Designing a minibinder against a DUF4375 domain-containing protein

The target is a DUF4375 domain-containing protein from Eubacteriales.

Target sequence: MKVKSIIKKGIEVSNDDFYLIEPELFLELNNVKDKPDFVTVFIELSSWKGTSLRSGVWTYYEATHKDQVEAVIKYLQKYSLGEEICRMYSLGNHDYCDEKYQDVFEYPKEWIKESEIIDKWIFENEENIIAYMQEIVRKNRVYFEQLFQD

Starting binder: MFEEFLDEIERLKERLNDIVNDKLERIDDMSREEREEAYDEISGVAGELEDRLMEAYRRGELSPREAARLLKAYKRSFRYVFYFLDVLAR

Co-folded model of the target and the binder:
Amino acid sequence: MKVKSIIKKGIEVSNDDFYLIEPELFLELNNVKDKPDFVTVFIELSSWKGTSLRSGVWTYYEATHKDQVEAVIKYLQKYSLGEEICRMYSLGNHDYCDEKYQDVFEYPKEWIKESEIIDKWIFENEENIIAYMQEIVRKNRVYFEQLFQD
Amino acid sequence: MFEEFLDEIERLKERLNDIVNDKLERIDDMSREEREEAYDEISGVAGELEDRLMEAYRRGELSPREAARLLKAYKRSFRYVFYFLDVLAR
Repeated sequence: MKVKSIIKKGIEVSNDDFYLIEPELFLELNNVKDKPDFVTVFIELSSWKGTSLRSGVWTYYEATHKDQVEAVIKYLQKYSLGEEICRMYSLGNHDYCDEKYQDVFEYPKEWIKESEIIDKWIFENEENIIAYMQEIVRKNRVYFEQLFQD
Repeated sequence: MFEEFLDEIERLKERLNDIVNDKLERIDDMSREEREEAYDEISGVAGELEDRLMEAYRRGELSPREAARLLKAYKRSFRYVFYFLDVLAR
């Protein structure tokens, strides 16, 4: 079942089905102009998880502006469902863009150790991250249905 | 040299994003072979730029500071493209 069909019908998908459509949903949402905060959070969590699994999560923080990371944290703090995700996402919130790190390929060893903790947690808890991302879609179903209507 | 690479990163980002958006419109209809071809095309173009950055650094044409800043700009700019490569590989 395709992303558009799933959203249009408002049907809850299993975590297994969501693994198949999450990347396609990410790519469609990345093209949206003037994104609502819940769309931005969906995109950033998807990227955070995907980068962790592919490259290690420190490269996500290196590639993401600090103000964007802080906006995601602010959103996650609104709801208890996101508490553990918020804690782990916040653990990597360092100023990778600080001028003193722009001339080198290395960051403080403490930051890298924290990223390894986050990577392990993401690997062990991917289902919980996906469930949170599905809840974003569910809570905002009207928006997503309108966005993907044919 | 530094600014030339920055300009090329931005130009290539725009080109690759256009390719990705076009293929995303048709992704449900792409065969396995078409996905593999798209993967090789996109990763080849992006990889060539990274290779040229590292070669310039090895030749001393970019300082360590310049190379670090360019690789970070490259990673930030191509985030969307890299995510699409993951989609193609599934």

Every structure and outcome here reflects how a prediction model sees the interface, and none is a laboratory measurement.

1. Does the binder mutant K75Y, Y80M lose or gain affinity relative to the starting design? Prediction: It loses affinity, and the starting design remains the incumbent. On binder helix 3, K75 forms a salt bridge with target E62, while Y80 lies against target L27 and N30 and hydrogen-bonds to N31. The mutant cannot be placed reliably on the target, so its contacts are unknown. Losing those polar partnerships may be the cause, but neither substitution can be singled out.

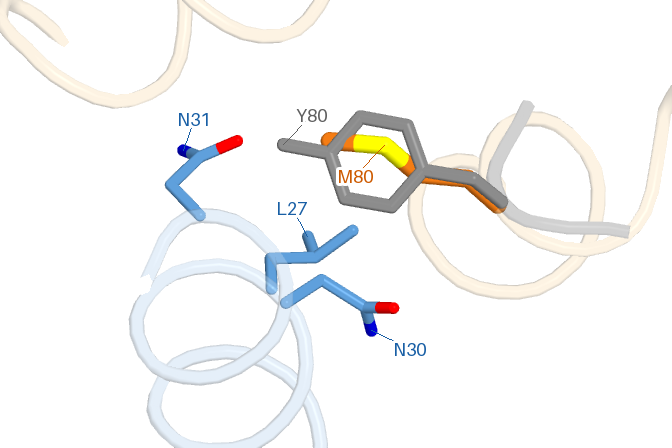
Y80M, with the old side chain in gray, the new one in orange, and target L27, N30 and N31 in blue. The close-ups each come from a single predicted structure, whose polar contacts are dashed; the text counts only contacts that most of the models share.

2. Does the P64K, Y83W mutant weaken or strengthen association with the target? Prediction: It strengthens it, and both helix 3 substitutions are carried forward. Binder P64 only grazes target D103 and F105, whereas K64 rests against V104 and F105. Binder W83 keeps the tyrosine's contacts with target P23 and F26 and its hydrogen bond to S46, but gives up L27. Binder M54 and A67 also close around target F105. Better enclosure of that ring may help, as may the larger aromatic at 83.

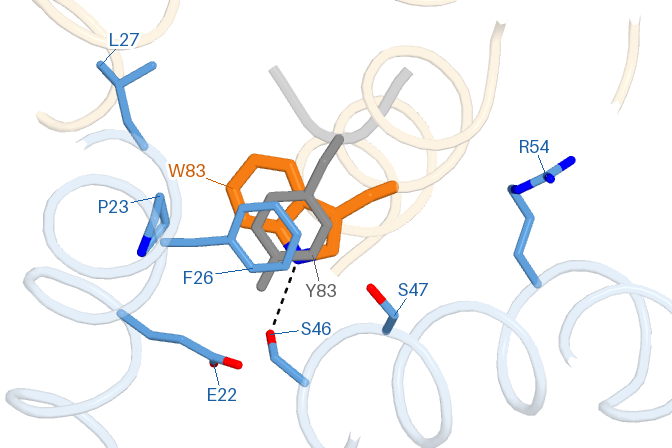
Y83W among target P23, F26, L27 and S46.

3. Is A68L a gain-of-affinity substitution? Prediction: No, it reduces affinity, so A68 stays. This helix 3 alanine nestles against target D103, V104 and F105. Leucine also reaches target Q102, but binder M54 and A67 lose touch with F105, and binder R69 loses its salt bridge to target D103. The extra bulk probably pushes its neighbors out of a snug fit.

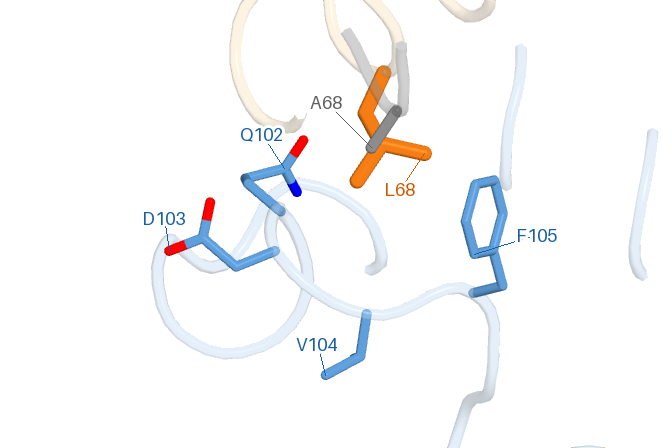
A68L beside target Q102, D103, V104 and F105.

4. Could D86G weaken the interaction with the target? Prediction: Unlikely; it should strengthen it, and the mutant becomes the incumbent. On helix 3, D86 touches target G50, hydrogen-bonds to the T51 backbone and pairs with R54. Glycine only brushes G50 and R54, so the local contacts do not explain the gain. Elsewhere, binder K72 gains a salt bridge to target E62, and binder R90 a hydrogen bond to the target Y19 backbone. Perhaps confining a carboxylate here costs more than its bonds repay.

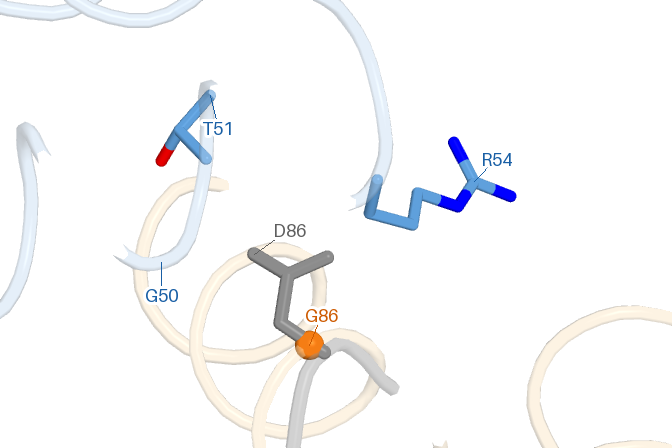
D86G near target G50, T51 and R54.

5. What is the likely effect of G86Q together with A89Q? Prediction: Likely a gain in binding, and both substitutions are kept. Near the end of helix 3, Q86 restores packing against target G50 and R54 without bringing back a charge. Binder A89 has no consistent partner, and Q89 just reaches target R54. The contacts point toward position 86, though this pair alone cannot assign the credit.

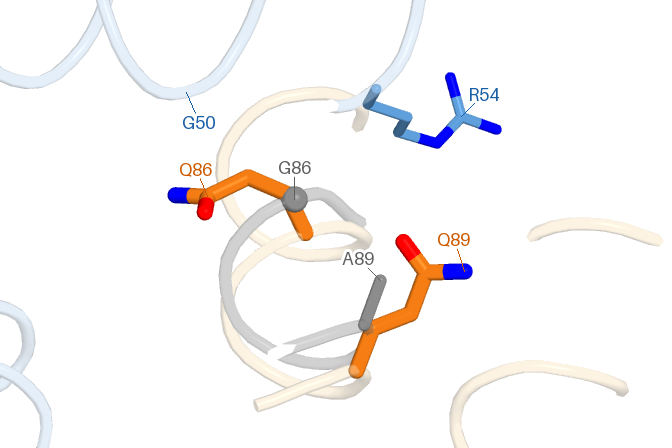
G86Q and A89Q with target G50 and R54.

6. Relative to the incumbent, does the L24V, R90Q mutant lose or gain affinity? Prediction: It loses a great deal, and neither substitution is kept. On helix 1, L24 touches target P23 and L27, while the shorter valine reaches only L27. At the binder's C-terminus, R90 hydrogen-bonds to the target Y19 backbone and forms a salt bridge with E22, despite the nearby positive charge of target K49. Glutamine merely leans on Y19. Either substitution could contribute to the drop.

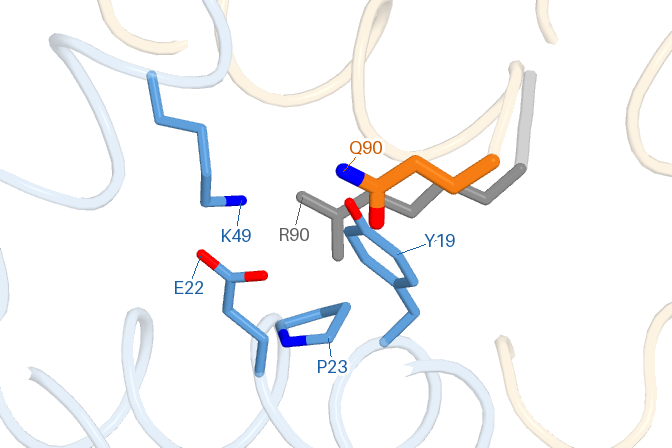
R90Q near target Y19, E22, P23 and K49.

7. Does R90Q alone weaken or strengthen the association? Prediction: It weakens it greatly, so R90 stays. Glutamine again touches target Y19 but makes neither the backbone hydrogen bond nor the salt bridge to target E22. This substitution is therefore enough for a large predicted loss. Arginine's reach and charge appear to be worth much more than relief from any repulsion by target K49.

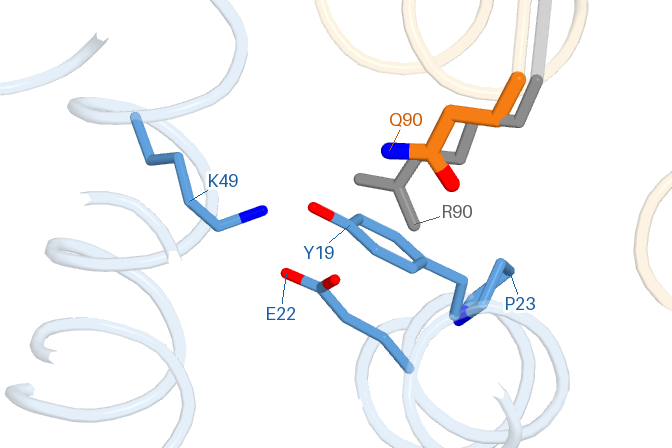
R90Q as a single substitution, with target Y19, E22, P23 and K49.

8. Is Q86G a gain-of-affinity substitution? Prediction: No, affinity falls, and the incumbent keeps Q86. Removing this helix 3 side chain replaces packing against target G50 and R54 with a faint touch on R54. Because binder Q89 is unchanged, the comparison isolates the value of Q86. A neutral side chain seems to fill this space usefully, whereas the charged aspartate fares worse than glycine.

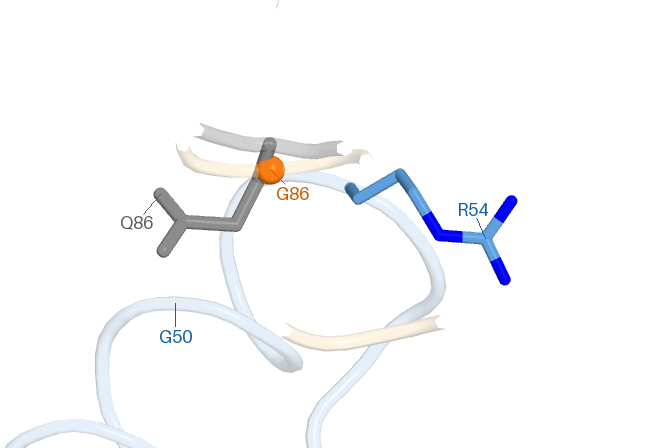
Q86G beside target G50 and R54.

9. Could K72R with R76H weaken the interaction? Prediction: Yes, it likely does, and both helix 3 substitutions are dropped. Binder K72 hydrogen-bonds to the backbone of target Y101 and V104, while arginine bonds to Q102 instead. Binder R76 bonds to target Q102 and the E62 backbone and touches A63, and histidine trades these for target H65. Binder R65 and R69 also lose their salt bridges to target D103. This polar network seems sensitive to side-chain shape, though the two effects cannot be separated.

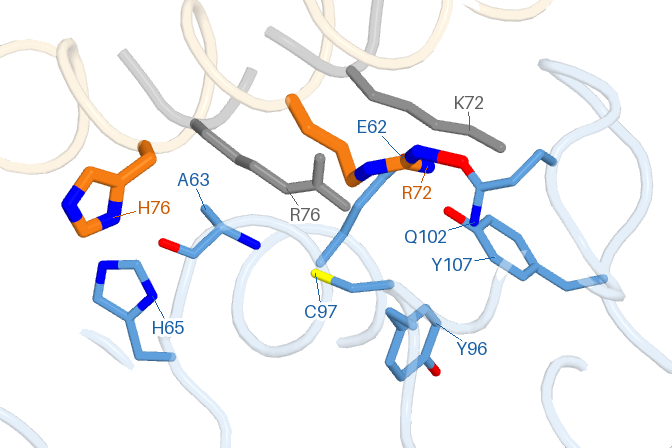
K72R and R76H among target E62, A63, H65, Q102 and Y107.

10. What is the likely effect of R79K? Prediction: Likely a gain in binding, and K79 joins the incumbent. In the middle of helix 3, lysine preserves arginine's salt bridge to target E44, hydrogen bond to T64 and contact with A63, and adds packing against Y60. Binder R76 also gains a hydrogen bond to the target Y96 backbone. The slimmer side chain may fit better while supplying the same charge.

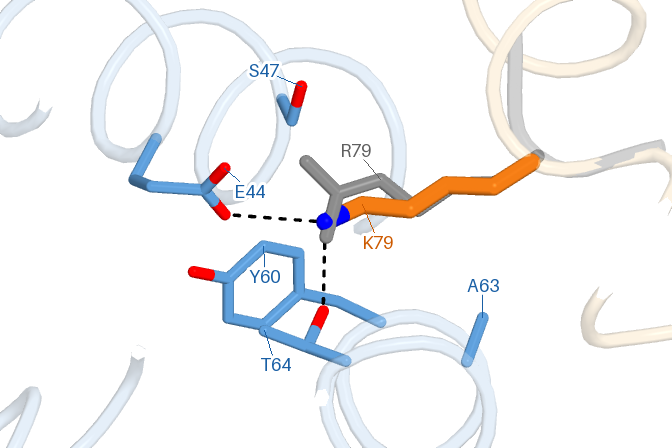
R79K with target E44, S47, Y60, A63 and T64.

11. With K79 in place, does the Q86G mutant lose or gain affinity? Prediction: It loses affinity, and Q86 is retained. Glutamine sits against target G50 and R54, whereas glycine only skims G50, L53 and R54. As in mutant 8, the lost packing is the plausible cause, and the lysine two turns back along the helix does not alter the preference.

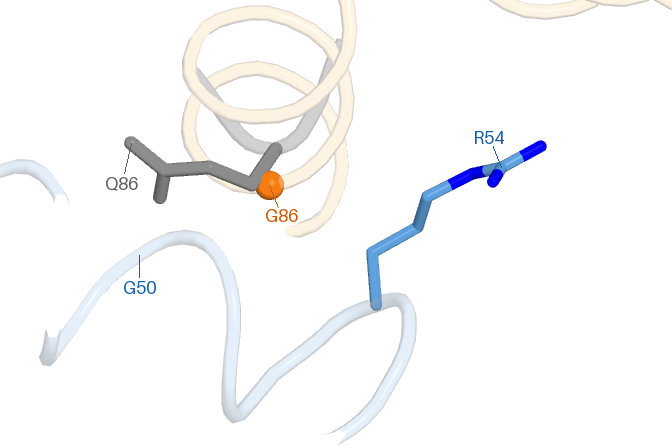
Q86G next to target G50 and R54.

12. On this incumbent, does L24V with R90Q weaken or strengthen the association? Prediction: It weakens it, and the pair is set aside. This time binder V24 keeps leucine's contacts with target P23 and L27 and adds target E24. Binder Q90 still lacks arginine's bonds to target E22 and the Y19 backbone. With helix 1 packing preserved, and given mutant 7, position 90 is the likelier source of the loss.

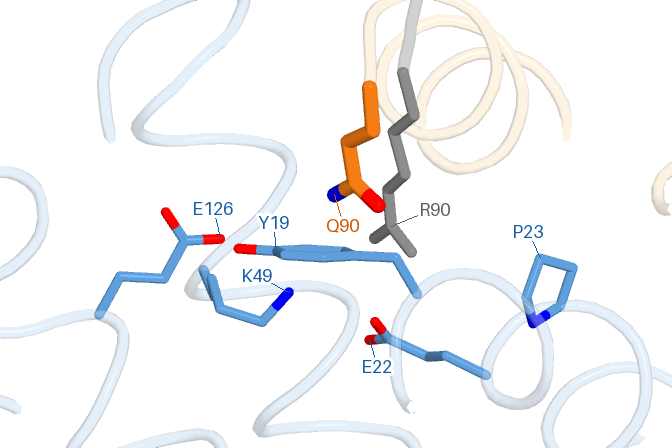
R90Q with target Y19, E22, P23, K49 and E126.

13. Is L85N a gain-of-affinity substitution? Prediction: No, it reduces affinity, so L85 remains. This helix 3 leucine lies against target R54, which asparagine hardly reaches. Hydrogen bonds from binder K72 to target Y107 and from binder R76 to the target Y96 backbone also disappear. Arginine offers a nonpolar stalk as well as a charge, and leucine probably covers it better than a short polar amide can.

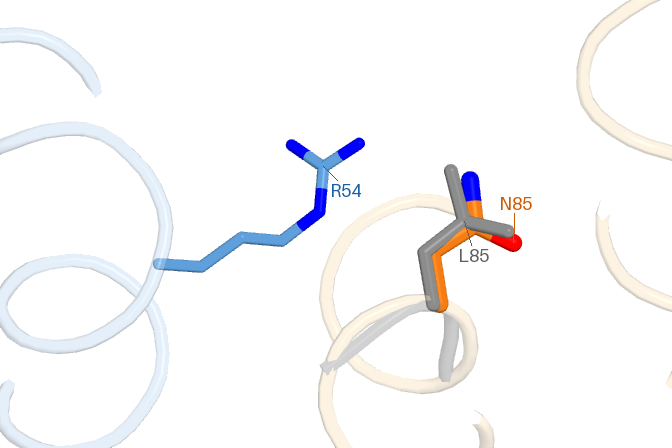
L85N beside target R54.

14. Could D28E weaken the interaction? Prediction: Unlikely; it should stay similar, and the incumbent keeps D28. On helix 1, aspartate and glutamate both place a negative charge near target E24. Lengthening the side chain by one carbon leaves that mismatch in place and adds no contact, which fits the unchanged outcome.

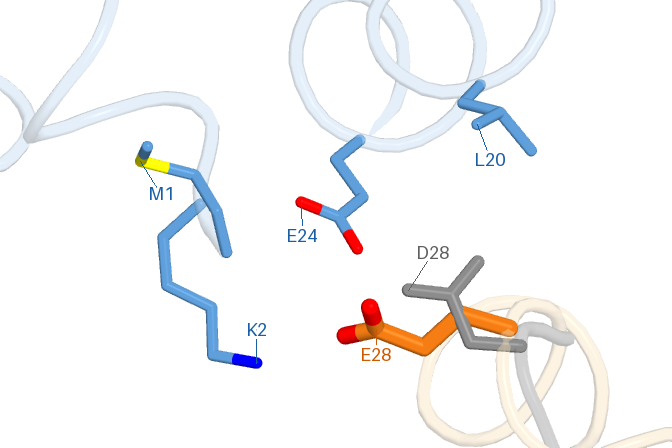
D28E near target M1, K2, L20 and E24.

15. What is the likely effect of A67R? Prediction: Likely a loss in binding, so A67 stays. Both residues touch target F105 from helix 3, but with arginine present, binder M54, Y57 and K64 all lose contact with that ring. Much as at position 68, a large side chain appears to disrupt a cluster that alanine leaves room for.

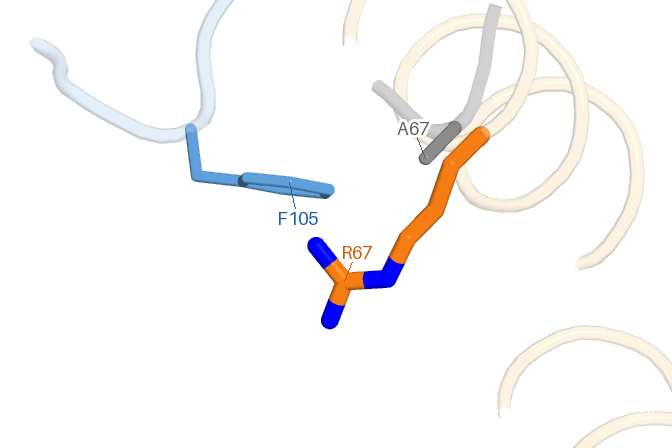
A67R against target F105.

16. Does the Y39D, Q86G mutant lose or gain affinity relative to the incumbent? Prediction: It gains affinity, and both substitutions are kept. On helix 2, Y39 scarcely meets target R54, whereas D39 forms a salt bridge with it. Binder G86 gives up glutamine's packing against target G50 and R54, while binder F82, W83 and Q89 gain contacts with target T59, S47 and R54, respectively. Since Q86G alone is unfavorable in mutants 8 and 11, the new charge pair probably drives the gain, although Y39D is not tested by itself.

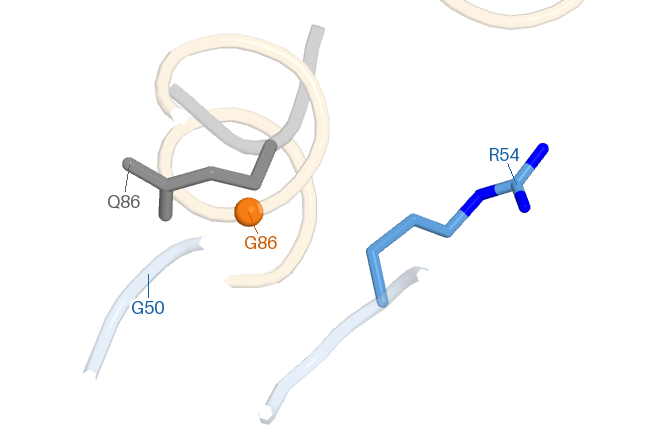
Q86G facing target G50 and R54.

Mutant 16 is the best design overall and is predicted to bind far better than the start, with a confidently modelled interface. It carries Y39D, P64K, R79K, W83 in place of Y83, D86G and A89Q.

Final binder: MFEEFLDEIERLKERLNDIVNDKLERIDDMSREEREEADDEISGVAGELEDRLMEAYRRGELSKREAARLLKAYKRSFKYVFWFLGVLQR

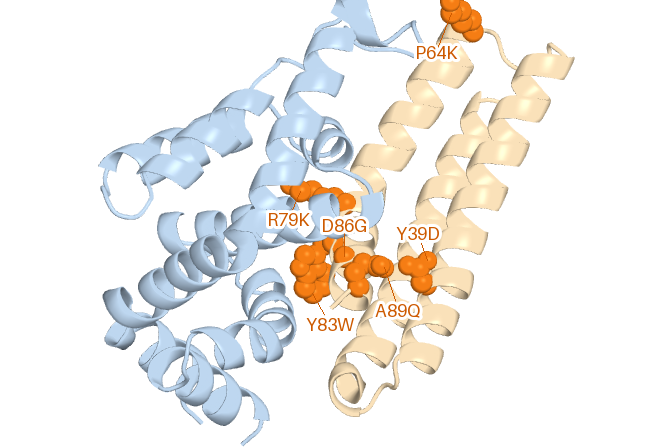
The final complex, with the target in pale blue, the binder in pale orange and the side chains that differ from the start as orange spheres.

What does this target want from a binder? The predictions favor an interface carried mainly by helix 3. At one end, binder M54, Y57, K64, A67, A68 and L71 surround target F105. Alanine is preferred at 67 and 68, where the larger residues tried displace their neighbors. Along the middle, the predictions favor positive side chains facing acidic groups and backbone: binder R65 and R69 at target D103, K72 at the target Y101 and V104 backbone, K75 at target E62, R76 at target Q102, and lysine over arginine at 79, opposite target E44. The paired replacements at 75 and 80, and at 72 and 76, are disfavored.

At the other end, the favored design sets aromatic Y80 and W83 against target F26 and keeps R90 bonded to the target Y19 backbone. Glutamine at 90 is consistently disfavored, although arginine's salt bridge to target E22 is absent from the final model. Around target R54, the predictions favor nonpolar L85 and an acid at binder position 39 rather than 86. Glutamine at 86 beats glycine when that is the only change, but it is untested alongside D39.